The target was a TIGR04076 family protein from Oscillospiraceae.

Target sequence: MGSIPTRSTKEREEVFFSEISSSFSTLILLQGGRPPMKKVRITVMKMARYEDLIASYENPIEHACDMQLGQVFVANGWEKPDGLCTSAWESMSPFVMALAHGGTDFYDGWMKNPASAMISCNDGFRPVSFLLEALDEDAD

Starting minibinder: MTMLEFLERQAGLYESMSPRQRKALRLLFVLVLQENGFPEATEEQMTDENFRAFIKGFMREMRR

Backbone model:
Amino acid sequence: MGSIPTRSTKEREEVFFSEISSSFSTLILLQGGRPPMKKVRITVMKMARYEDLIASYENPIEHACDMQLGQVFVANGWEKPDGLCTSAWESMSPFVMALAHGGTDFYDGWMKNPASAMISCNDGFRPVSFLLEALDEDAD
Amino acid sequence: MTMLEFLERQAGLYESMSPRQRKALRLLFVLVLQENGFPEATEEQMTDENFRAFIKGFMREMRR
Repeated sequence: MGSIPTRSTKEREEVFFSEISSSFSTLILLQGGRPPMKKVRITVMKMARYEDLIASYENPIEHACDMQLGQVFVANGWEKPDGLCTSAWESMSPFVMALAHGGTDFYDGWMKNPASAMISCNDGFRPVSFLLEALDEDAD
Repeated sequence: MTMLEFLERQAGLYESMSPRQRKALRLLFVLVLQENGFPEATEEQMTDENFRAFIKGFMREMRR
């Protein structure tokens, strides 16, 4: 160990993260103690509708979205809450899980409450905006 | 879905993620690493480049 040539800080960090990836996978399989996750509240805050774009570019459809303004879901552990749009979950789930693990301030001063995020679904005609908030309640 | 299943799926999507999603995923991995035997990992160290190095090995170990 002791006589290796000096590496830059960047190179040392890359080697470190490369080397621990195997050990991390093994430790998780062995179920090291799992820290408590917090529940995360997900609230439908806004449902936009771009009538001009819909009229110009979308064919008629019978049913677009099951979300309702003010609707509340609770993420509890690693699962998508029942009834939440899969597309919306794909947009938000990295934030939900980081919040559940005590992560905050995703974008240096982005949210007034640093334990929150504002994430939209992927719909270009009818975007739905969701407020994500870490709760003080542990996941089951 | 288990933690490893979730993490593997998200790591596979990293290149298609927005910059904010990427940052959130990197933070998630740092927190999980800290909780699971690697307390020395920090958000400052988990740059985009270092994360790519990490997930390359992680995805190899998670072979299915």

All structures and binding effects described here were predicted by computation, and none was measured.

The first step, L28→V in binder helix 2, reduced predicted binding. Leucine had rested against target W78, M97, A98 and H101, whereas valine reached only M97 and A98. The longer side chain was probably needed to engage the aromatic rings. The starting design remained the incumbent, the best so far and the base for the next replacement.

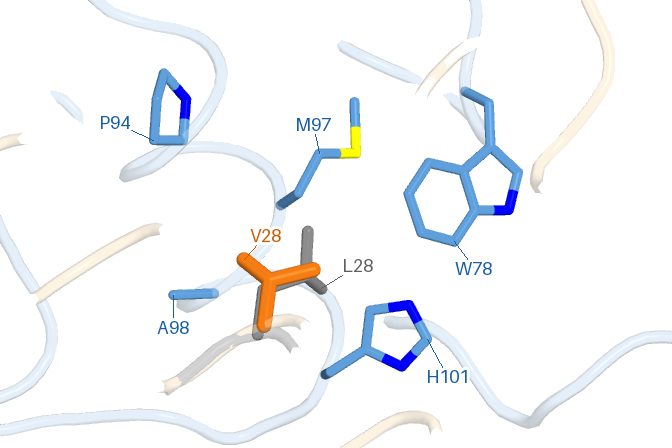
L28→V near target W78, M97, A98 and H101, with the old side chain gray, the new one orange and target residues blue. Dashes in these pictures mark polar contacts in a single prediction; the text counts only contacts that most of the models share.

A24→P was predicted to impair binding. Proline kept alanine's contacts with target P94, F95 and F106, but binder Q21 lost its hydrogen bond to the target S91 backbone, and binder L27 parted from target A98. Proline lacks a backbone amide hydrogen and may have distorted helix 2.

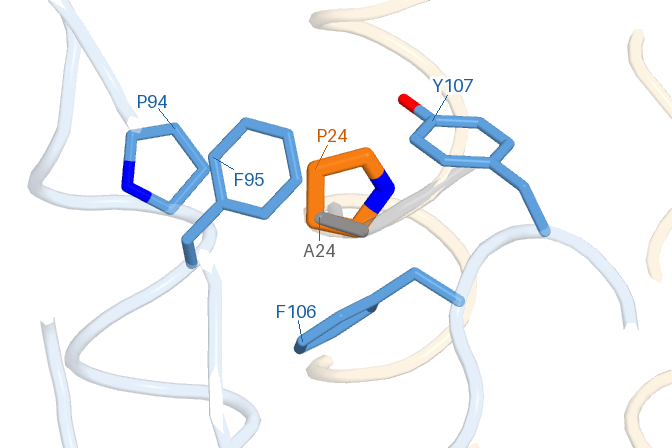
A24→P beside target P94, F95, F106 and Y107.

With L7→F/L31→W, predicted binding was greatly reduced. Binder L7, in helix 1, had grazed target F24, while L31, in helix 2, had leaned on target H101. The variant could not be placed reliably on the target, so crowding by the larger rings was only a guess, and neither replacement could be singled out.

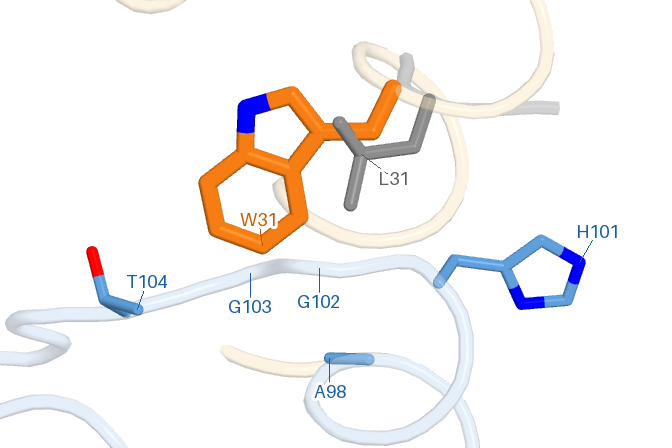
L31→W with target A98, H101, G102, G103 and T104.

L7→W/M46→L was predicted to impair binding severely. Tryptophan traded a glancing contact with target F24 for one with target W78, and loop position 46 stayed against target F17. Binder F38, E40 and Q45 lost contact with target F24, F16 and E13, respectively. This loosening of the loop may have outweighed gains that included a salt bridge from binder R9 to target E90.

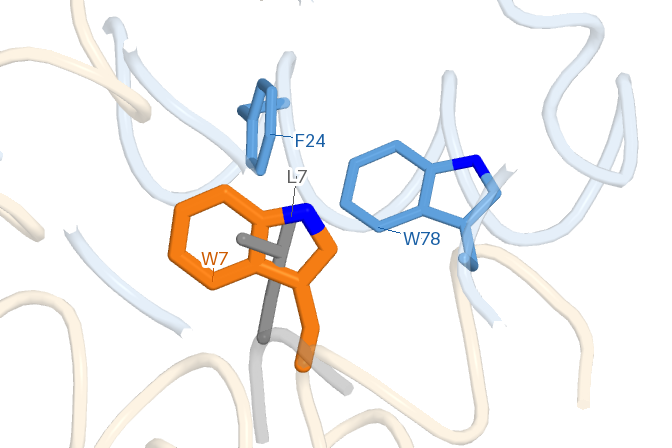
L7→W near target F24 and W78.

The step M3→E/G57→E reduced predicted binding. In helix 1, E3 retained methionine's contacts with target I28 and W78, adding a hydrogen bond to target Q31 and a salt bridge to target R34. In helix 3, E57 lay against target S21 and S22, where glycine had scarcely reached S21. However, binder N50 lost its contact with target E13 and its hydrogen bond to the target E14 backbone. This step alone could not assign the cost to either replacement.

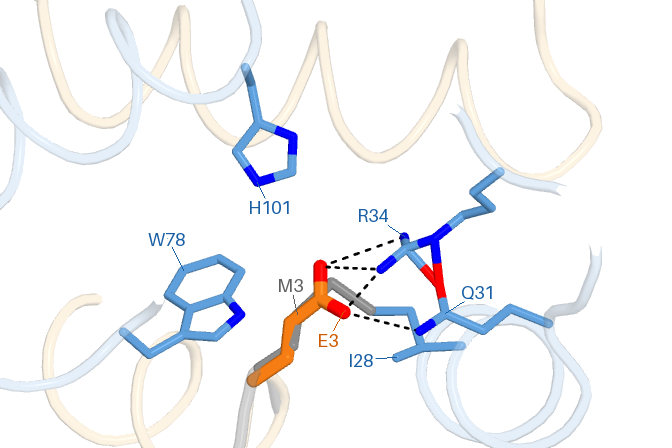
M3→E among target I28, Q31, R34 and W78.

Predicted binding was reduced by Q21→A/K23→Q in helix 2. The hydrogen bonds from binder Q21 and K23 to the backbone of target S91 and F106, respectively, both disappeared, and Q23 held only a contact with target Y107. Either lost bond could have mattered.

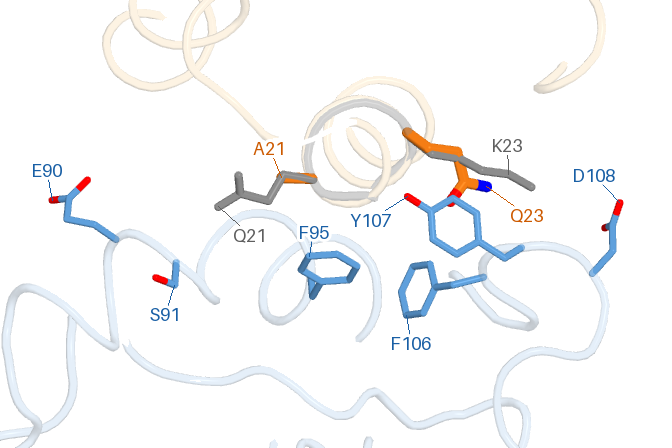
Q21→A/K23→Q facing target S91, F95, F106 and Y107.

Q21→W reduced predicted binding sharply. No dependable bound arrangement emerged, so there were no new contacts to interpret. A bulky indole was plausibly a poor substitute for the slender amide that had bonded to the target S91 backbone.

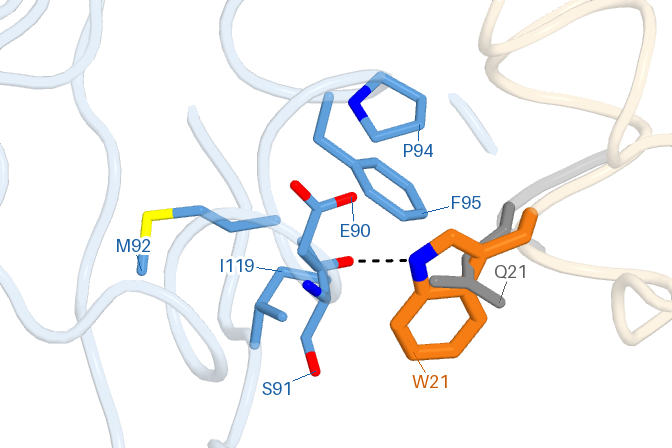
Q21→W with target E90, S91, P94 and F95.

L13→R in helix 1 improved predicted binding. Leucine had made no lasting contact with the target, but arginine lay along target E90, forming a salt bridge with its carboxylate and a hydrogen bond to its backbone. Length and positive charge apparently brought an unused position into the interface. This variant became the incumbent.

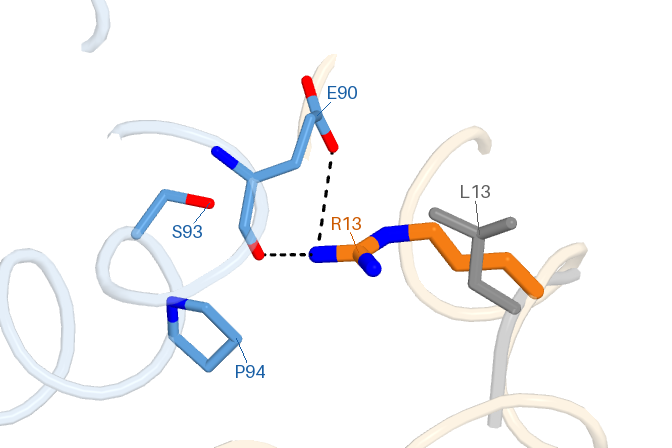
L13→R beside target E90, S93 and P94.

Q10→E/A41→V was predicted to improve binding, and both replacements joined R13 in the incumbent. In helix 1, glutamine had only brushed target S93 and P94, whereas glutamate hydrogen-bonded to S93, as binder R13 now did too. In the loop, valine kept alanine's contact with target F17 and offered more nonpolar surface. Binder N50 also gained a hydrogen bond to target E13. The benefit could have come from either site or both.

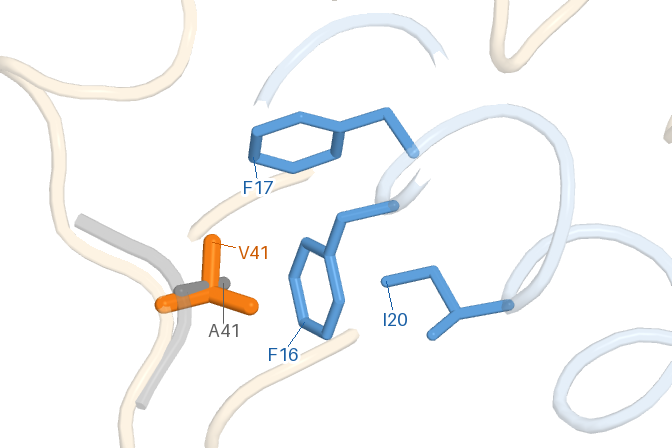
A41→V near target F16, F17 and I20.

After A24→L, predicted binding was greatly reduced. Leucine met the same target residues as alanine, P94, F95 and F106, but hydrogen bonds were lost from binder M1, E10 and R13 to target E79, S93 and E90, respectively. The extra bulk may have wedged the binder out of position. Together with the proline result, this suggested a need for a small, helix-friendly residue.

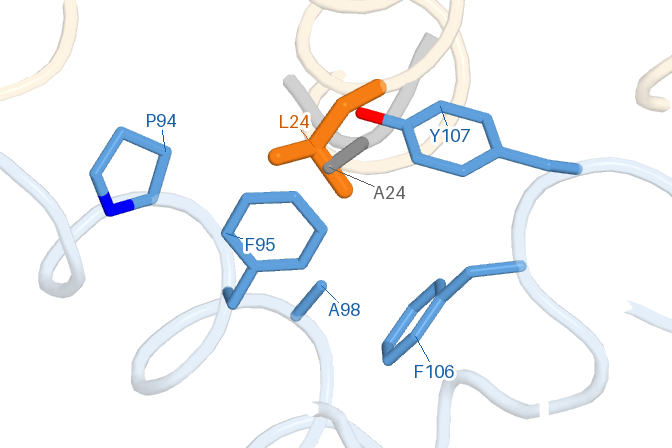
A24→L among target P94, F95, A98 and F106.

V32→G/E49→Q was predicted to impair binding. Glycine gave up most of valine's contact with target F24 and could also have destabilized helix 2. Binder L28 and F38 lost their contacts with target W78 and F24, respectively. In helix 3, position 49 exchanged its contact with target K10 for a hydrogen bond to target E14. Lost nonpolar packing seemed the likelier cause, although the replacements were not separated.

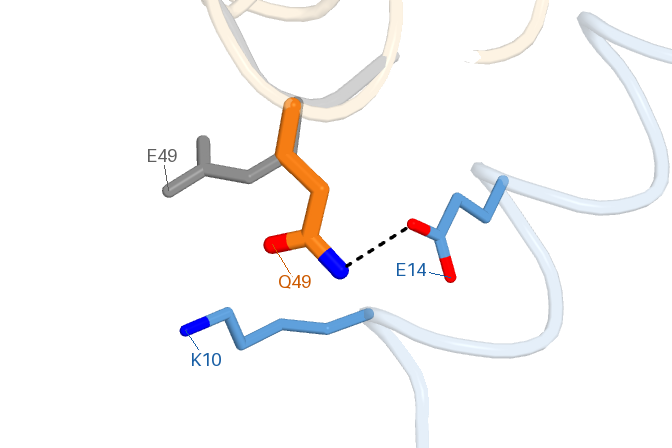
E49→Q with target K10 and E14.

L31→A/E40→Q brought a large reduction in predicted binding. Alanine still touched target H101, and loop position 40 remained at the fringe of target F16, so the local contacts explained little. Farther away, binder E10 lost its hydrogen bond to target S93, and binder Q21 lost one to the target E90 backbone, hinting at a broader shift.

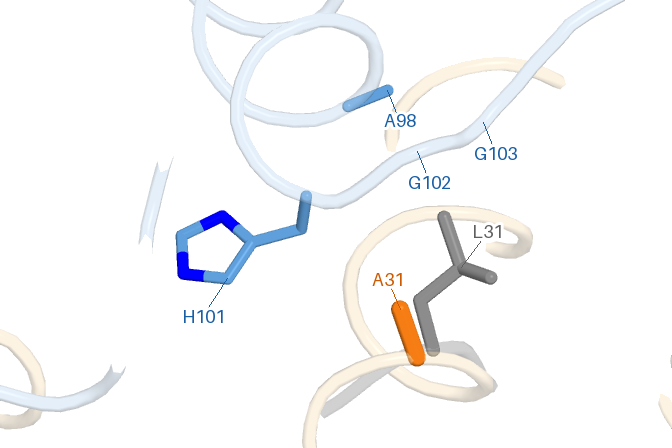
L31→A beside target A98, H101, G102 and G103.

E49→Y left predicted binding essentially unchanged, and the incumbent was retained. Tyrosine kept the contact with target K10 and added packing and a hydrogen bond with target E14, while binder M62 came away from target L29. The added contacts brought no evident net benefit.

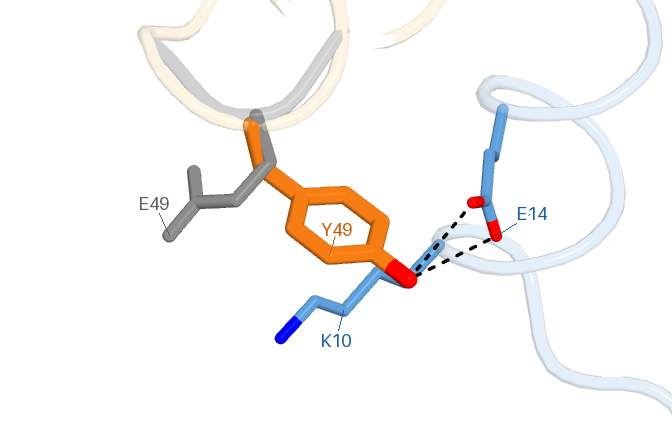
E49→Y with target K10 and E14.

Q21→E was predicted to impair binding strongly. The incumbent's glutamine had hydrogen-bonded to the backbone of target E90 and S91, but glutamate made only faint contacts, and binder E10 and R13 both lost their bonds to target S93. Although similar in size, glutamate cannot donate hydrogen bonds to backbone carbonyls, and target E90 may have repelled it. A need for the amide also fitted the alanine and tryptophan results.

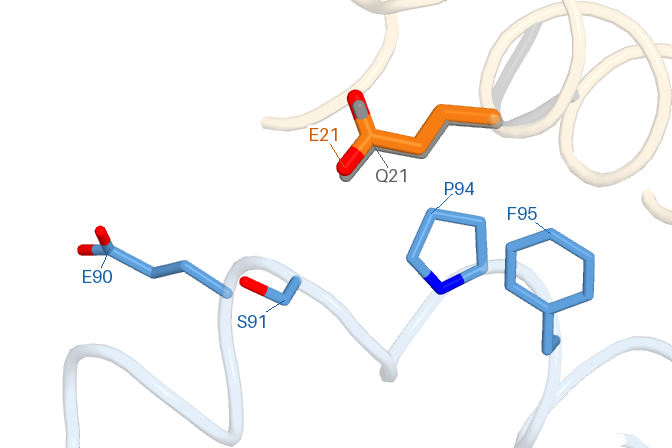
Q21→E near target E90, S91, P94 and F95.

With M3→E alone, predicted binding was improved, and the replacement entered the incumbent. Glutamate gave up methionine's contact with target P35 but stayed against target I28 and W78 and formed a salt bridge with target R34, a likely source of the gain. Packing also shifted: binder L7 reached target W78, and binder F29 met target F24 as binder N36 and F38 left it. The result pointed to G57→E as the liability in the earlier pair, though the background had since changed.

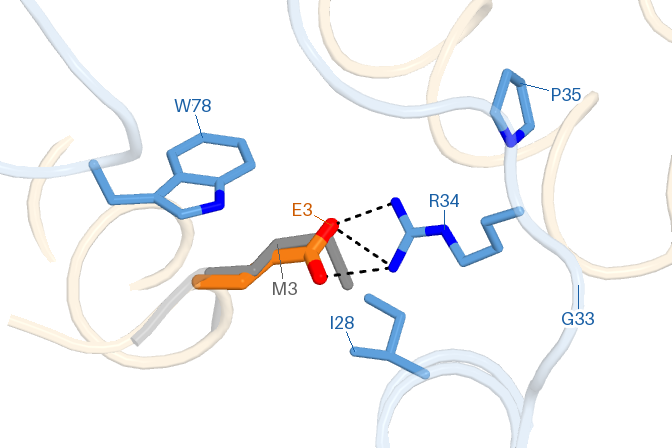
M3→E among target I28, R34, P35 and W78.

Predicted binding was about the same with E35→R in helix 2, which was not adopted. Glutamate had formed a salt bridge with target R34 and a hydrogen bond to target H101. Arginine instead bonded to the target P35 backbone and lay against P35 and H101, while binder N36 picked up a hydrogen bond to target R34. The exchanges appeared to balance.

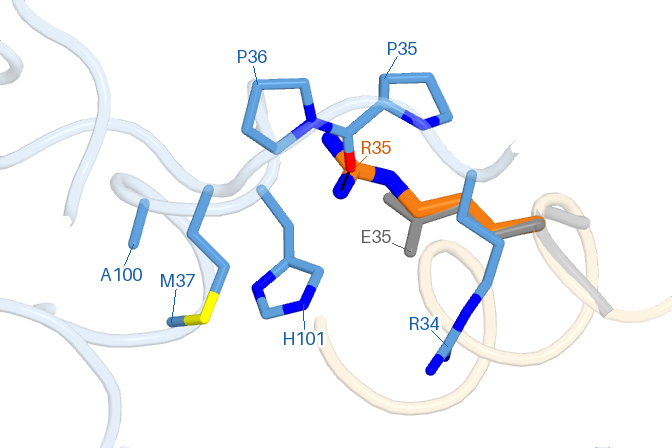
E35→R beside target R34, P35 and H101.

The best design carried M3→E/Q10→E/L13→R/A41→V. Its predicted binding was greatly improved over the start, and its interface was modelled with confidence.

Final sequence: MTELEFLEREAGRYESMSPRQRKALRLLFVLVLQENGFPEVTEEQMTDENFRAFIKGFMREMRR

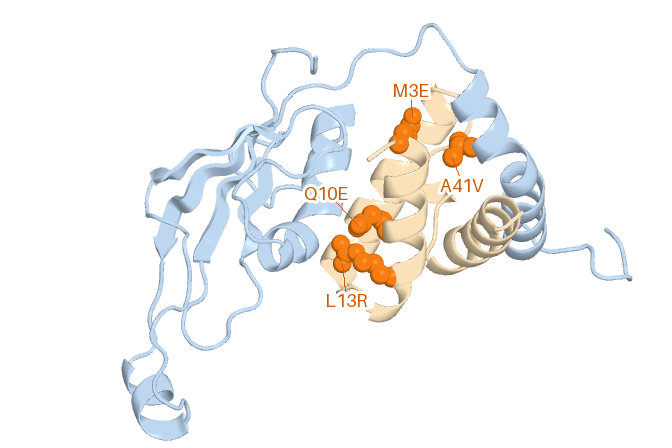
The final complex, with the target pale blue, the binder pale orange and the side chains of M3→E/Q10→E/L13→R/A41→V as orange spheres.

Overall, the predictions favored a closely fitted nonpolar interface with specific polar partners around it. On binder helix 2, that meant a small alanine at 24 against target P94, F95 and F106, leucine at 28 spanning target W78, M97, A98 and H101, and glutamine at 21 bonding to the backbone of target E90 and S91. Paired replacements gave less direct support for keeping binder L7, K23, L31 and V32. Further hydrophobic residues, including binder L33, F38, V41, F54 and F58, covered the target helix bearing F17, I20 and F24.

On helix 1, the predictions favored complementary charges: glutamate at binder position 3 for target R34, and arginine at 13 for target E90. Binder E10, bonding to target S93, was favored together with V41, while positions 35 and 49 tolerated arginine and tyrosine, respectively, without gain. The predictions argued against proline or added bulk at 24, a shorter side chain at 28 and loss of the amide at 21. Less certainly, they also disfavored aromatic residues at 7 and 31 and glutamate at 57.